# A nanobody against a helical face of a Pyrococcus furiosus protein

The site posed the problem of covering a broad, mostly nonpolar helical surface, rich in valine, isoleucine and methionine, while also accommodating a charged arginine. The target was the glycosyltransferase subfamily 4-like N-terminal domain-containing protein from Pyrococcus furiosus, and the binder was a nanobody. All structures were predicted, and each outcome came from comparing computed interfaces rather than from measurement.

Target sequence: MDLAILSSYGLNSDGGGVKVYTQNLVKALQKRGIRLFLLIRKGEPTEVEEKLSKNQVFYVIKATRRLNKLKPKFVLSQGGWFTVIPTMIYKMLHPKAKIIHLYHTHCDPPKSVKQKIARNPSSHHL

Starting nanobody: EVQLVESGGGLVQAGGSLRLFCAASGFLSDDHVVAWLRQAPGKRREWVALILSFGITDYADSVKDRFTISRDNAKNTVSLQMNSLKPEDTAIYFCARFLSGFGLLWGQGTQVTVSS

Backbone model:
């Protein structure tokens, strides 16, 4: 497994621009032969997607367990705290894994992220 | 800046109990998850326990029914009650606190040693 993507939404879009971006990213990576799997909160499962839970708290529990089974080389967190937490736990357990955080559209980045990144340099953005 | 300090480690005989504490020095922010991890000498780090919003918990199979994670919001502490300790539980125990989905703090760990 090369890449796991943690997201609220899967590849089936209801017309939103963020969902179209995810579709295009996944298509581009698959064309490059990247083996990927999506762990989603909402949408229908597919051959490359698993729906873990609509509930953010249960999503964290299930994603944490699922990442440890998949053992991806890369993890992309695309969403709020519920995608970042399982990713960071996975990084702590598998230090060789690479993590990528995609911020959603927001006016300003959260101050706590900047503060924590400076204090814990093992977390990296690509 | 915020630091995490783990405490409560020590030497205990097999079958005994210890309680670990995870405290933040300085600022508090919203945190949705606190995790305990451990690392034995020469072994990979492993997940031990989680506590999430509203007190929902989960445990590694190896510690289930022996360890209990709990949160005291008034004191902004998380504890790990460890009962029926075994020599295999010997490790450095780390507390990790996750803030609003973007921040991660962990401490330097506290040593737990379980003798036969």
């Amino acid at each position: 497994m090369d890449l796991a993507i943690l997201s609220s939404y899967g590849l089936n879009s209801d017309g939103g621009g963020v969902k179209v971006y995810t579709q295009n990213l996944v298509k581009a990576l698959q064309k490059r032969g990247i083996r990927l799997f999506l762990l989603i909160r909402k949408g229908e499962p597919t051959e490359v997607e698993e729906k873990l839970s609509k509930n953010q708290v249960f999503y964290v529990i299930k994603a944490t367990r699922r990442l440890n089974k998949l053992k991806p080389k890369f993890v992309l967190s695309q969403g709020g705290w519920f995608t970042v937490i399982p990713t960071m736990i996975y990084k702590m357990l598998h230090p060789k894994a690479k993590i990528i955080h995609l911020y959603h559209t927001h006016c300003d980045p959260p101050k706590s992220v900047k503060q924590k990144i400076a204090r814990n340099p093992s977390s990296h953005h690509l | 800046e915020v630091q995490l300090v783990e405490s409560g480690g020590g030497l205990v005989q097999a079958g005994g109990s210890l309680r670990l504490f995870c405290a933040a020095s300085g600022f508090l922010s919203d945190d949705h998850v606190v995790a305990w991890l451990r690392q034995a000498p020469g072994k990979r780090r492993e997940w031990v326990a989680l506590i999430l919003s509203f007190g929902i918990t989960d445990y590694a199979d190896s510690v289930k029914d022996r360890f209990t994670i709990s949160r005291d919001n008034a004191k902004n502490t998380v504890s790990l009650q460890m009962n029926s300790l075994k020599p295999e539980d010997t490790a450095i125990y780390f507390c990790a606190r996750f803030l609003s989905g973007f921040g991660l703090l962990w401490g330097q760990g506290t040593q737990v040693t379980v003798s036969s």

Residues were numbered sequentially along each chain, not by an antibody scheme. Initially, the binder's CDR2 loop lay against target Val57, Phe58, Val60, Ile61 and Arg65, while CDR1 met target Trp81 and Ile85. CDR3 and the framework covered target Ile85, Met88, Ile89, Met92 and Leu93. Each variant changed the working design, meaning the highest-ranked binder at that point.

## CDR3 and CDR2 on the helices

Changing glycine 101 to serine and phenylalanine 102 to glycine, both in CDR3, gave a variant that ranked higher and became the working design. Binder Phe102 had rested on target Pro110 and Val113, away from the main patch. In the shifted pose, Gly102 grazed target Val84 and Met88, Ser101 brushed target Tyr103, and binder Phe98 gained target Met92. Removing the ring may have let the loop settle onto the helices, although neither change was tested alone.

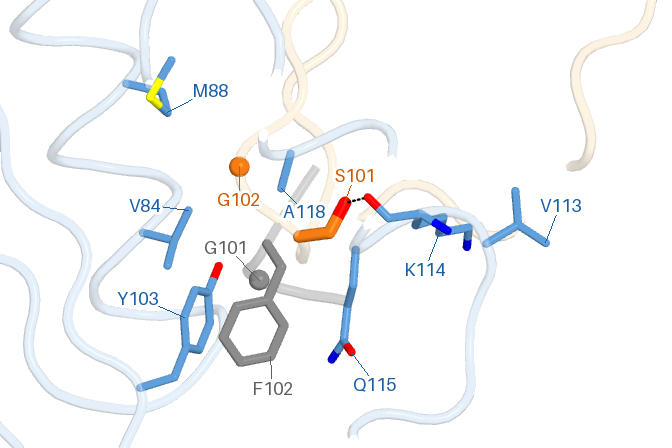
Glycine 101 to serine and phenylalanine 102 to glycine, with old side chains gray, new ones orange, and target residues including Val84, Met88, Tyr103 and Val113 blue. Each close-up shows one of several predicted models, with close polar atoms joined by dashes; the text goes by what most predictions agree on, which may be fewer bonds.

In CDR2, leucine 52 to valine with aspartate 58 to asparagine ranked lower. The shorter Val52 kept target Val57 and Ile61 but no longer reached Val60. Neutral Asn58 offered target Arg65 a hydrogen bond in place of a salt bridge. Either loss could have accounted for the drop.

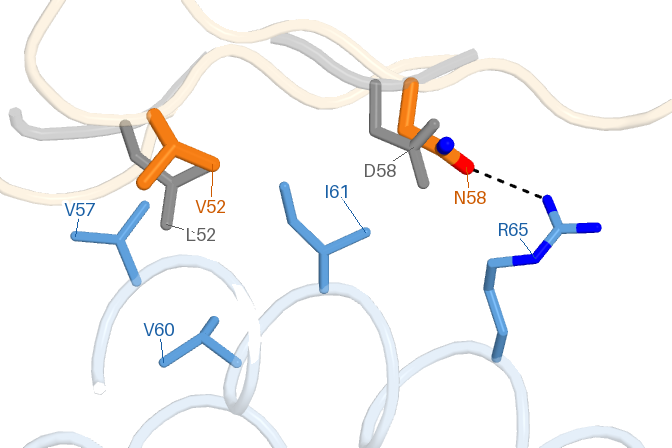
Leucine 52 to valine and aspartate 58 to asparagine, with target Val57, Val60, Ile61 and Arg65.

A CDR3 variant carrying phenylalanine 98 to tyrosine and serine 101 to alanine ranked far lower. It could not be placed reliably on the target. Binder Phe98 had sat among target Ile85, Met88, Ile89 and Met92, where burying a hydroxyl would probably be costly, but a contribution from Ala101 could not be excluded.

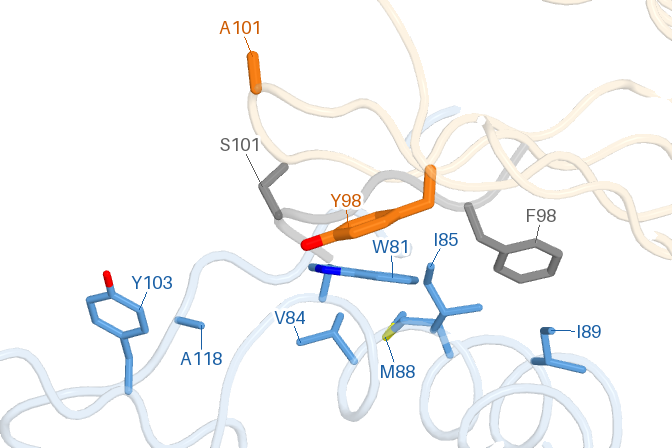
Phenylalanine 98 to tyrosine and serine 101 to alanine, with target Ile85, Met88, Ile89 and Tyr103.

Aspartate 31 to asparagine in CDR1, together with leucine 52 to phenylalanine in CDR2, ranked higher, and both were kept. Position 31 made no consistent contact before or after. Phe52 retained target Val57, Val60 and Ile61 and extended to Trp81, which binder His32 released, while binder Phe54 gained target Val57. Fuller coverage of this nonpolar patch was a plausible explanation.

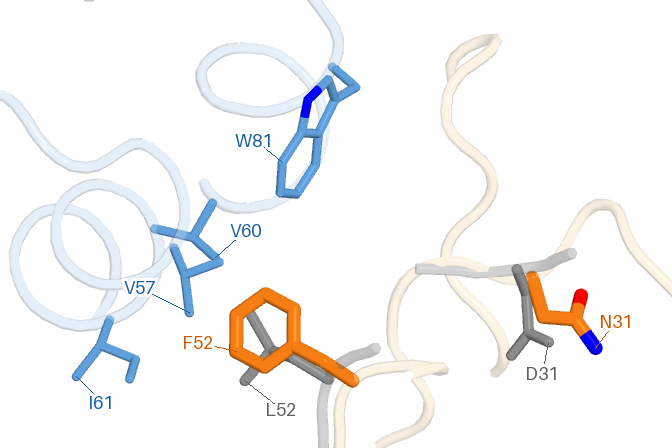
Aspartate 31 to asparagine and leucine 52 to phenylalanine, with target Val57, Val60, Ile61 and Trp81.

On its own, serine 100 to glycine in CDR3 ranked higher and was carried forward. Ser100 had leaned on target Trp81, whereas Gly100 lightly met target Trp81, Val84 and Ile85. The gain belonged to this change, perhaps because glycine's flexible backbone followed the helix more easily.

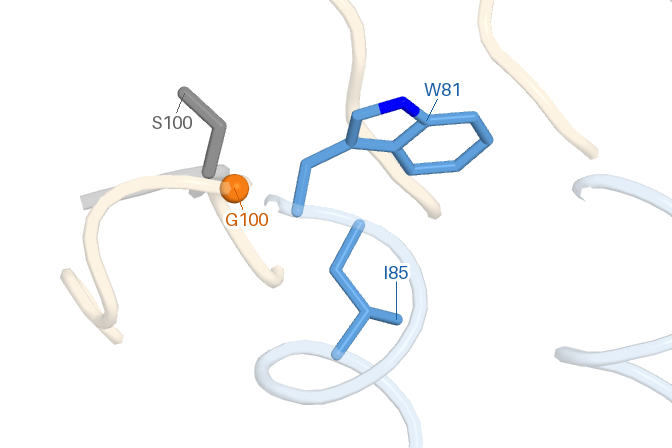
Serine 100 to glycine, beside target Trp81 and Ile85.

With aspartate 58 to tyrosine in CDR2 and phenylalanine 98 to threonine in CDR3, the binder ranked far lower. No dependable binding mode emerged. The pair removed both the charge that met target Arg65 and the ring that covered target Met88, Ile89 and Met92, a span that small, polar threonine was unlikely to fill.

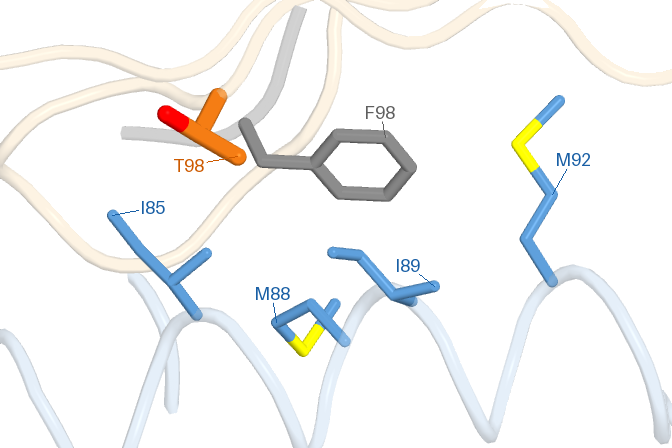
Phenylalanine 98 to threonine, laid onto the earlier design's pose, with target Ile85, Met88, Ile89 and Met92.

Phenylalanine 52 to tyrosine in CDR2 and serine 101 to asparagine in CDR3 together ranked lower. Tyr52 held target Val60 and Ile61 but lost Val57 and Trp81, and Asn101 added only a faint contact with target Tyr103. Binder Ile56 also left target Val57, and binder Leu37 left target Leu93. The added hydroxyl may have suited the nonpolar patch poorly.

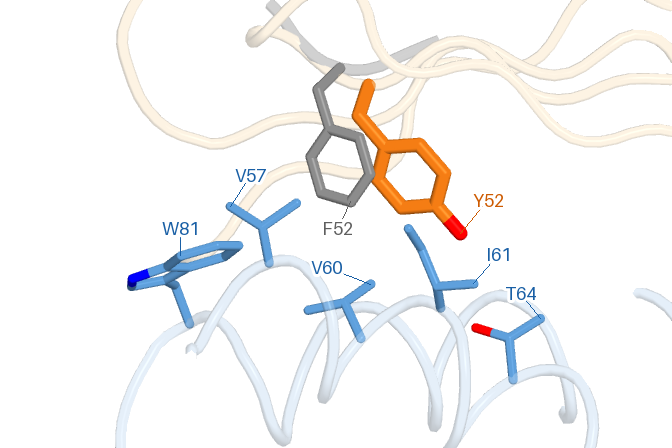
Phenylalanine 52 to tyrosine, with target Val57, Val60, Ile61, Thr64 and Trp81.

The combination of phenylalanine 54 to asparagine in CDR2 and leucine 104 to valine in CDR3 ranked higher and became the working design. Asn54 only skimmed target Val57, where the ring had rested, and Val104 kept target Met88 but gave up Met92. Binder Leu37 lost target Leu93, and binder Phe52 lost target Trp81. These losses did not explain the improvement.

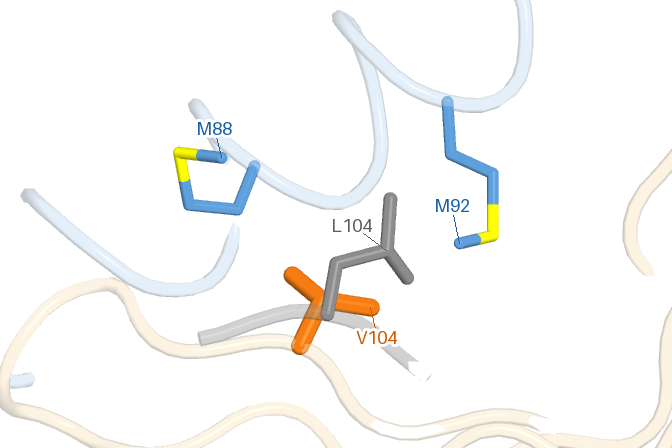
Leucine 104 to valine, with target Met88 and Met92.

## Around target Trp81 and Arg65

The design ranked lower when CDR3 received glycine 100 to threonine and glycine 102 to leucine. The pose moved, with Leu102 lying against target Trp81 and Val84 and Thr100 making no lasting contact. Binder His32 replaced Asn31 at target Trp81, binder Ile56 gained target Phe58, and binder Val104 lost target Met88. One or both glycines may have allowed a loop shape that these replacements disfavored.

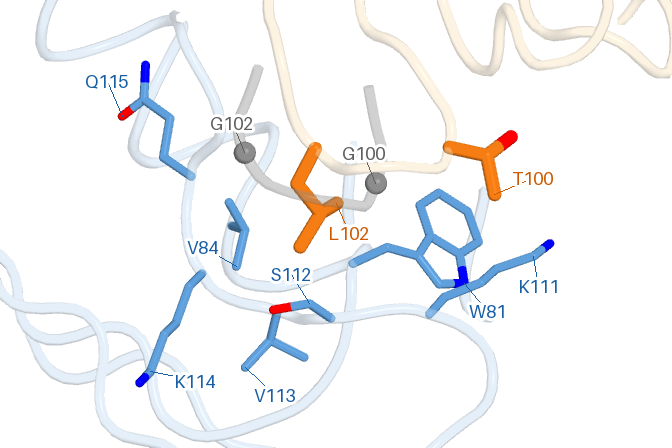
Glycine 100 to threonine and glycine 102 to leucine, with the old binder laid onto the new pose near target Trp81, Val84 and Val113.

Asparagine 31 to phenylalanine in CDR1, with leucine 99 to aspartate in CDR3, left the ranking about level and was not adopted. Phe31 met target Trp81, as Asn31 did in the working design, and position 99 remained at the fringe of target Val84 and Ile85. Binder Arg44 came near the like-charged target Lys71, without an evident net penalty.

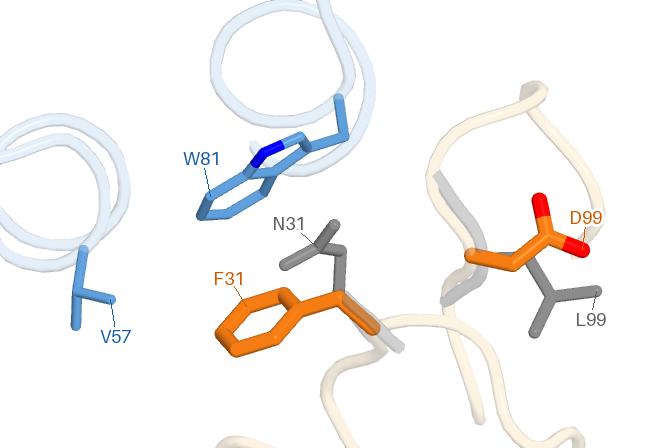
Asparagine 31 to phenylalanine and leucine 99 to aspartate, with target Val57 and Trp81.

Pairing aspartate 58 to tyrosine in CDR2 with glycine 100 to serine in CDR3 produced a lower rank. Tyr58 lay against target Ile61 and Arg65 and hydrogen-bonded to the arginine, but the salt bridge was gone. Target Arg65 also lost its contact with binder Trp47 and its hydrogen bond to the backbone of binder Tyr59. Ser100 returned to target Trp81, undoing an earlier gain, so both changes probably contributed.

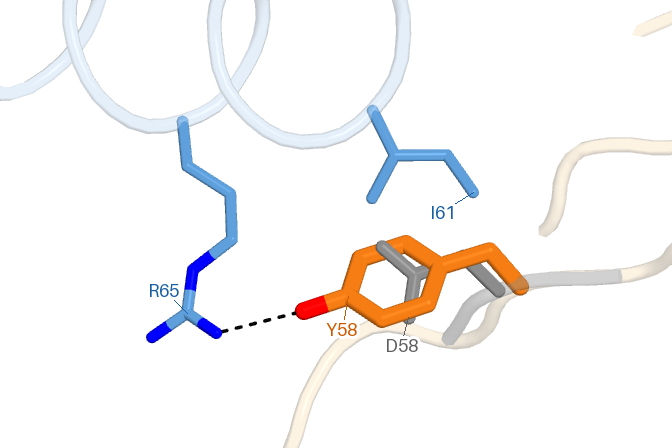
Aspartate 58 to tyrosine, with target Ile61 and Arg65.

Leucine 50 to valine in CDR2 and glycine 100 to aspartate in CDR3 also ranked lower. Val50 lost leucine's slight contact with target Ile89, Asp100 pressed against target Trp81, and binder Ala96 separated from target Met92. A charge beside nonpolar surface, thinner coverage, or both could have been responsible.

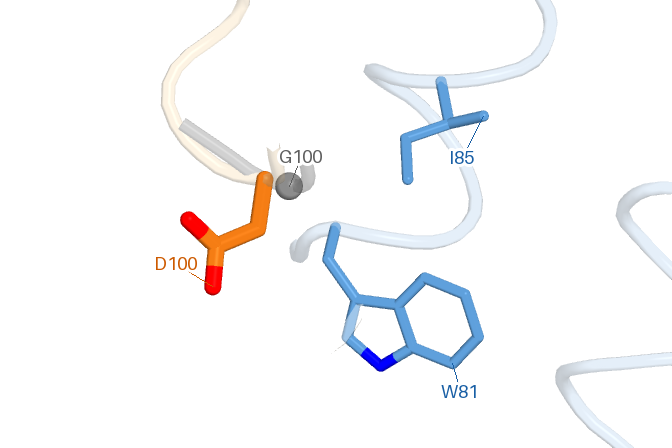
Glycine 100 to aspartate, with target Trp81 and Ile85.

A variant with aspartate 58 to isoleucine in CDR2 and phenylalanine 98 to tryptophan in CDR3 ranked far lower. Its placement was too uncertain to assign contacts. Isoleucine could not form the salt bridge to target Arg65, and tryptophan may have been too bulky for the space among target Ile85, Met88, Ile89 and Met92.

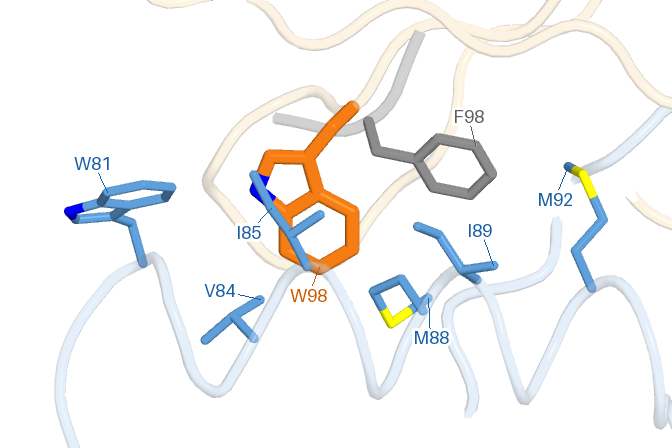
Phenylalanine 98 to tryptophan, laid onto the earlier design's pose, with target Ile85, Met88, Ile89 and Met92.

After asparagine 31 to glycine in CDR1 and glycine 103 to aspartate in CDR3, the rank was essentially unchanged, and the working design stood. Gly31 traded firm contact with target Trp81 for light contact with Trp81 and Ile85, while binder position 103 still had no regular partner. Neither position appeared to carry much of the interface.

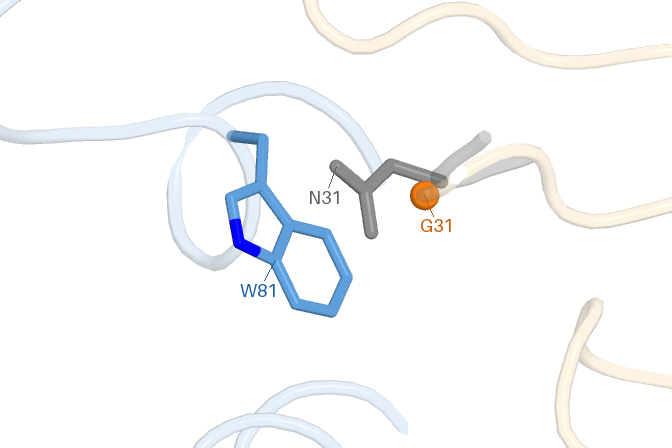
Asparagine 31 to glycine, beside target Trp81.

Two CDR2 changes, isoleucine 56 to valine and aspartate 58 to arginine, ranked far lower. Val56 preserved the contact with target Val57, and Arg58 still met target Ile61, but the salt bridge disappeared. Reversing the charge next to target Arg65 seemed the likelier cause, though it was not isolated.

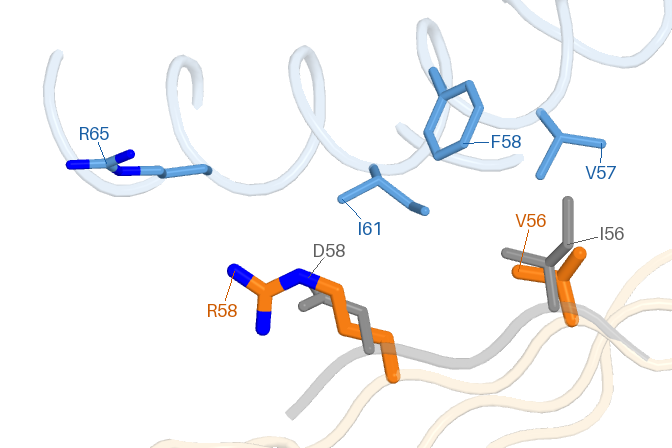
Isoleucine 56 to valine and aspartate 58 to arginine, with target Val57, Phe58, Ile61 and Arg65.

## The surfaces near target Ile85, Val57 and Met92

The single CDR3 change leucine 99 to serine ranked about the same and was not retained. Both side chains only brushed target Val84 and Ile85, suggesting that a nonpolar residue was not needed at this peripheral position.

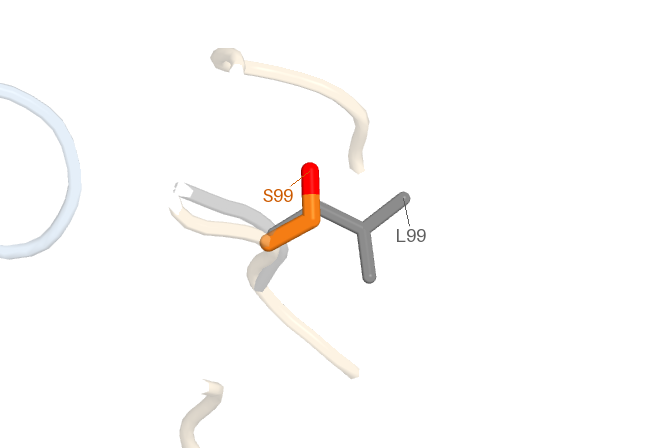
Leucine 99 to serine, with no target residue close enough to be drawn.

Introducing valine 33 to lysine in CDR1 and isoleucine 56 to tryptophan in CDR2 sent the rank far lower. The prediction gave no trustworthy arrangement of the complex. Binder Val33 had contacted target Ile85, and binder Ile56 had contacted target Val57. A buried charge at the first site or excess bulk at the second could have disrupted the fit.

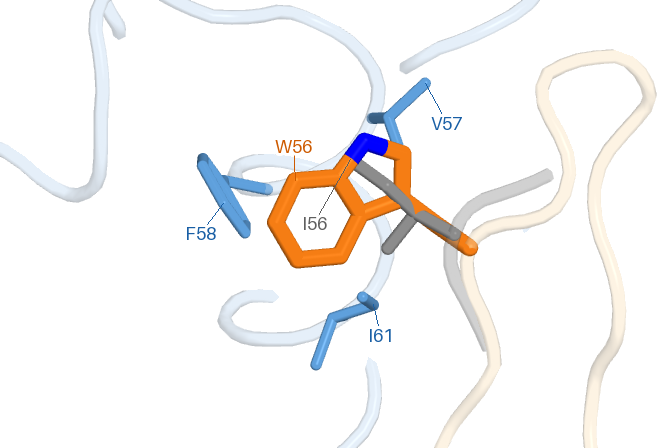
Isoleucine 56 to tryptophan, with target Val57, Phe58 and Ile61.

Alanine 96 to methionine with glycine 100 to tyrosine, both in CDR3, ranked roughly level and was not carried forward. Met96 stayed on target Met92, and Tyr100 lay against target Trp81 and Ile85. Binder Leu37 regained target Leu93, while binder Asn31 lost target Trp81. Position 100 could therefore hold a large ring, at least alongside Met96, so lack of room did not explain the earlier results there.

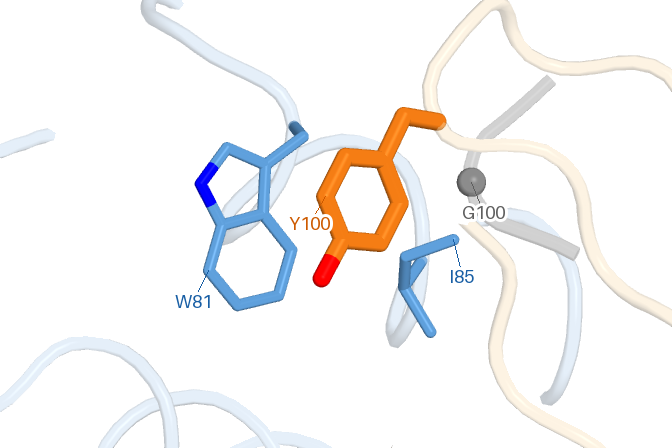
Glycine 100 to tyrosine, with target Trp81 and Ile85.

## The whole interface

The best design overall ranked far higher than the start and had a confidently predicted interface. It carried the new residues Asn31, Phe52, Asn54, Gly100, Ser101, Gly102 and Val104.

Final nanobody: EVQLVESGGGLVQAGGSLRLFCAASGFLSDNHVVAWLRQAPGKRREWVALIFSNGITDYADSVKDRFTISRDNAKNTVSLQMNSLKPEDTAIYFCARFLGSGGVLWGQGTQVTVSS

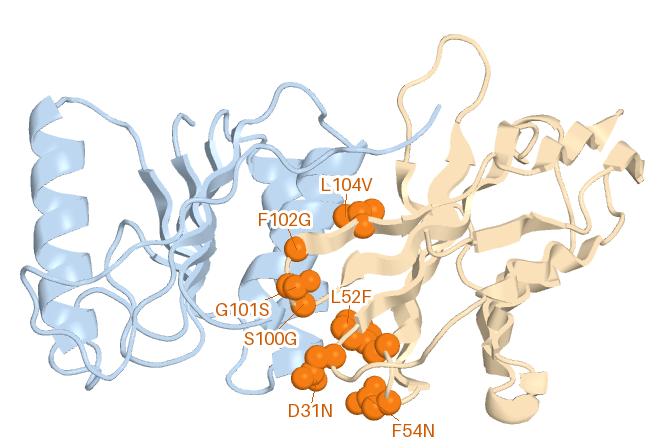
The final complex, with the target pale blue, the binder pale orange, and side chains that differ from the start as orange spheres.

The predictions favored a binder that covered the nonpolar helices with two phenylalanines: Phe98 against target Ile85, Met88, Ile89 and Met92, and Phe52 against target Val57, Val60 and Ile61. Aliphatic side chains at binder positions 33, 56 and 104 extended this surface. Binder Leu37, Arg45, Trp47 and Trp106 surrounded target Met92 and Leu93, although these framework positions were never varied. Target Arg65 was best served by an acidic partner at binder position 58, supported in the final model by a salt bridge from binder Asp61 and a backbone hydrogen bond from binder Tyr59. In CDR3, glycine was favored over serine at 100 and, less certainly, over large nonpolar residues at 102, while binder positions 31 and 99 tolerated varied chemistry.

The predictions argued against replacing binder Phe98, even with another aromatic residue, and against removing or reversing the charge of Asp58. They also disfavored valine or tyrosine at 52, lysine at 33, tryptophan at 56, and aspartate or threonine at 100. Each of these came with a second change, so the evidence was strongest at positions 58 and 98, where several different replacements all accompanied a lower rank.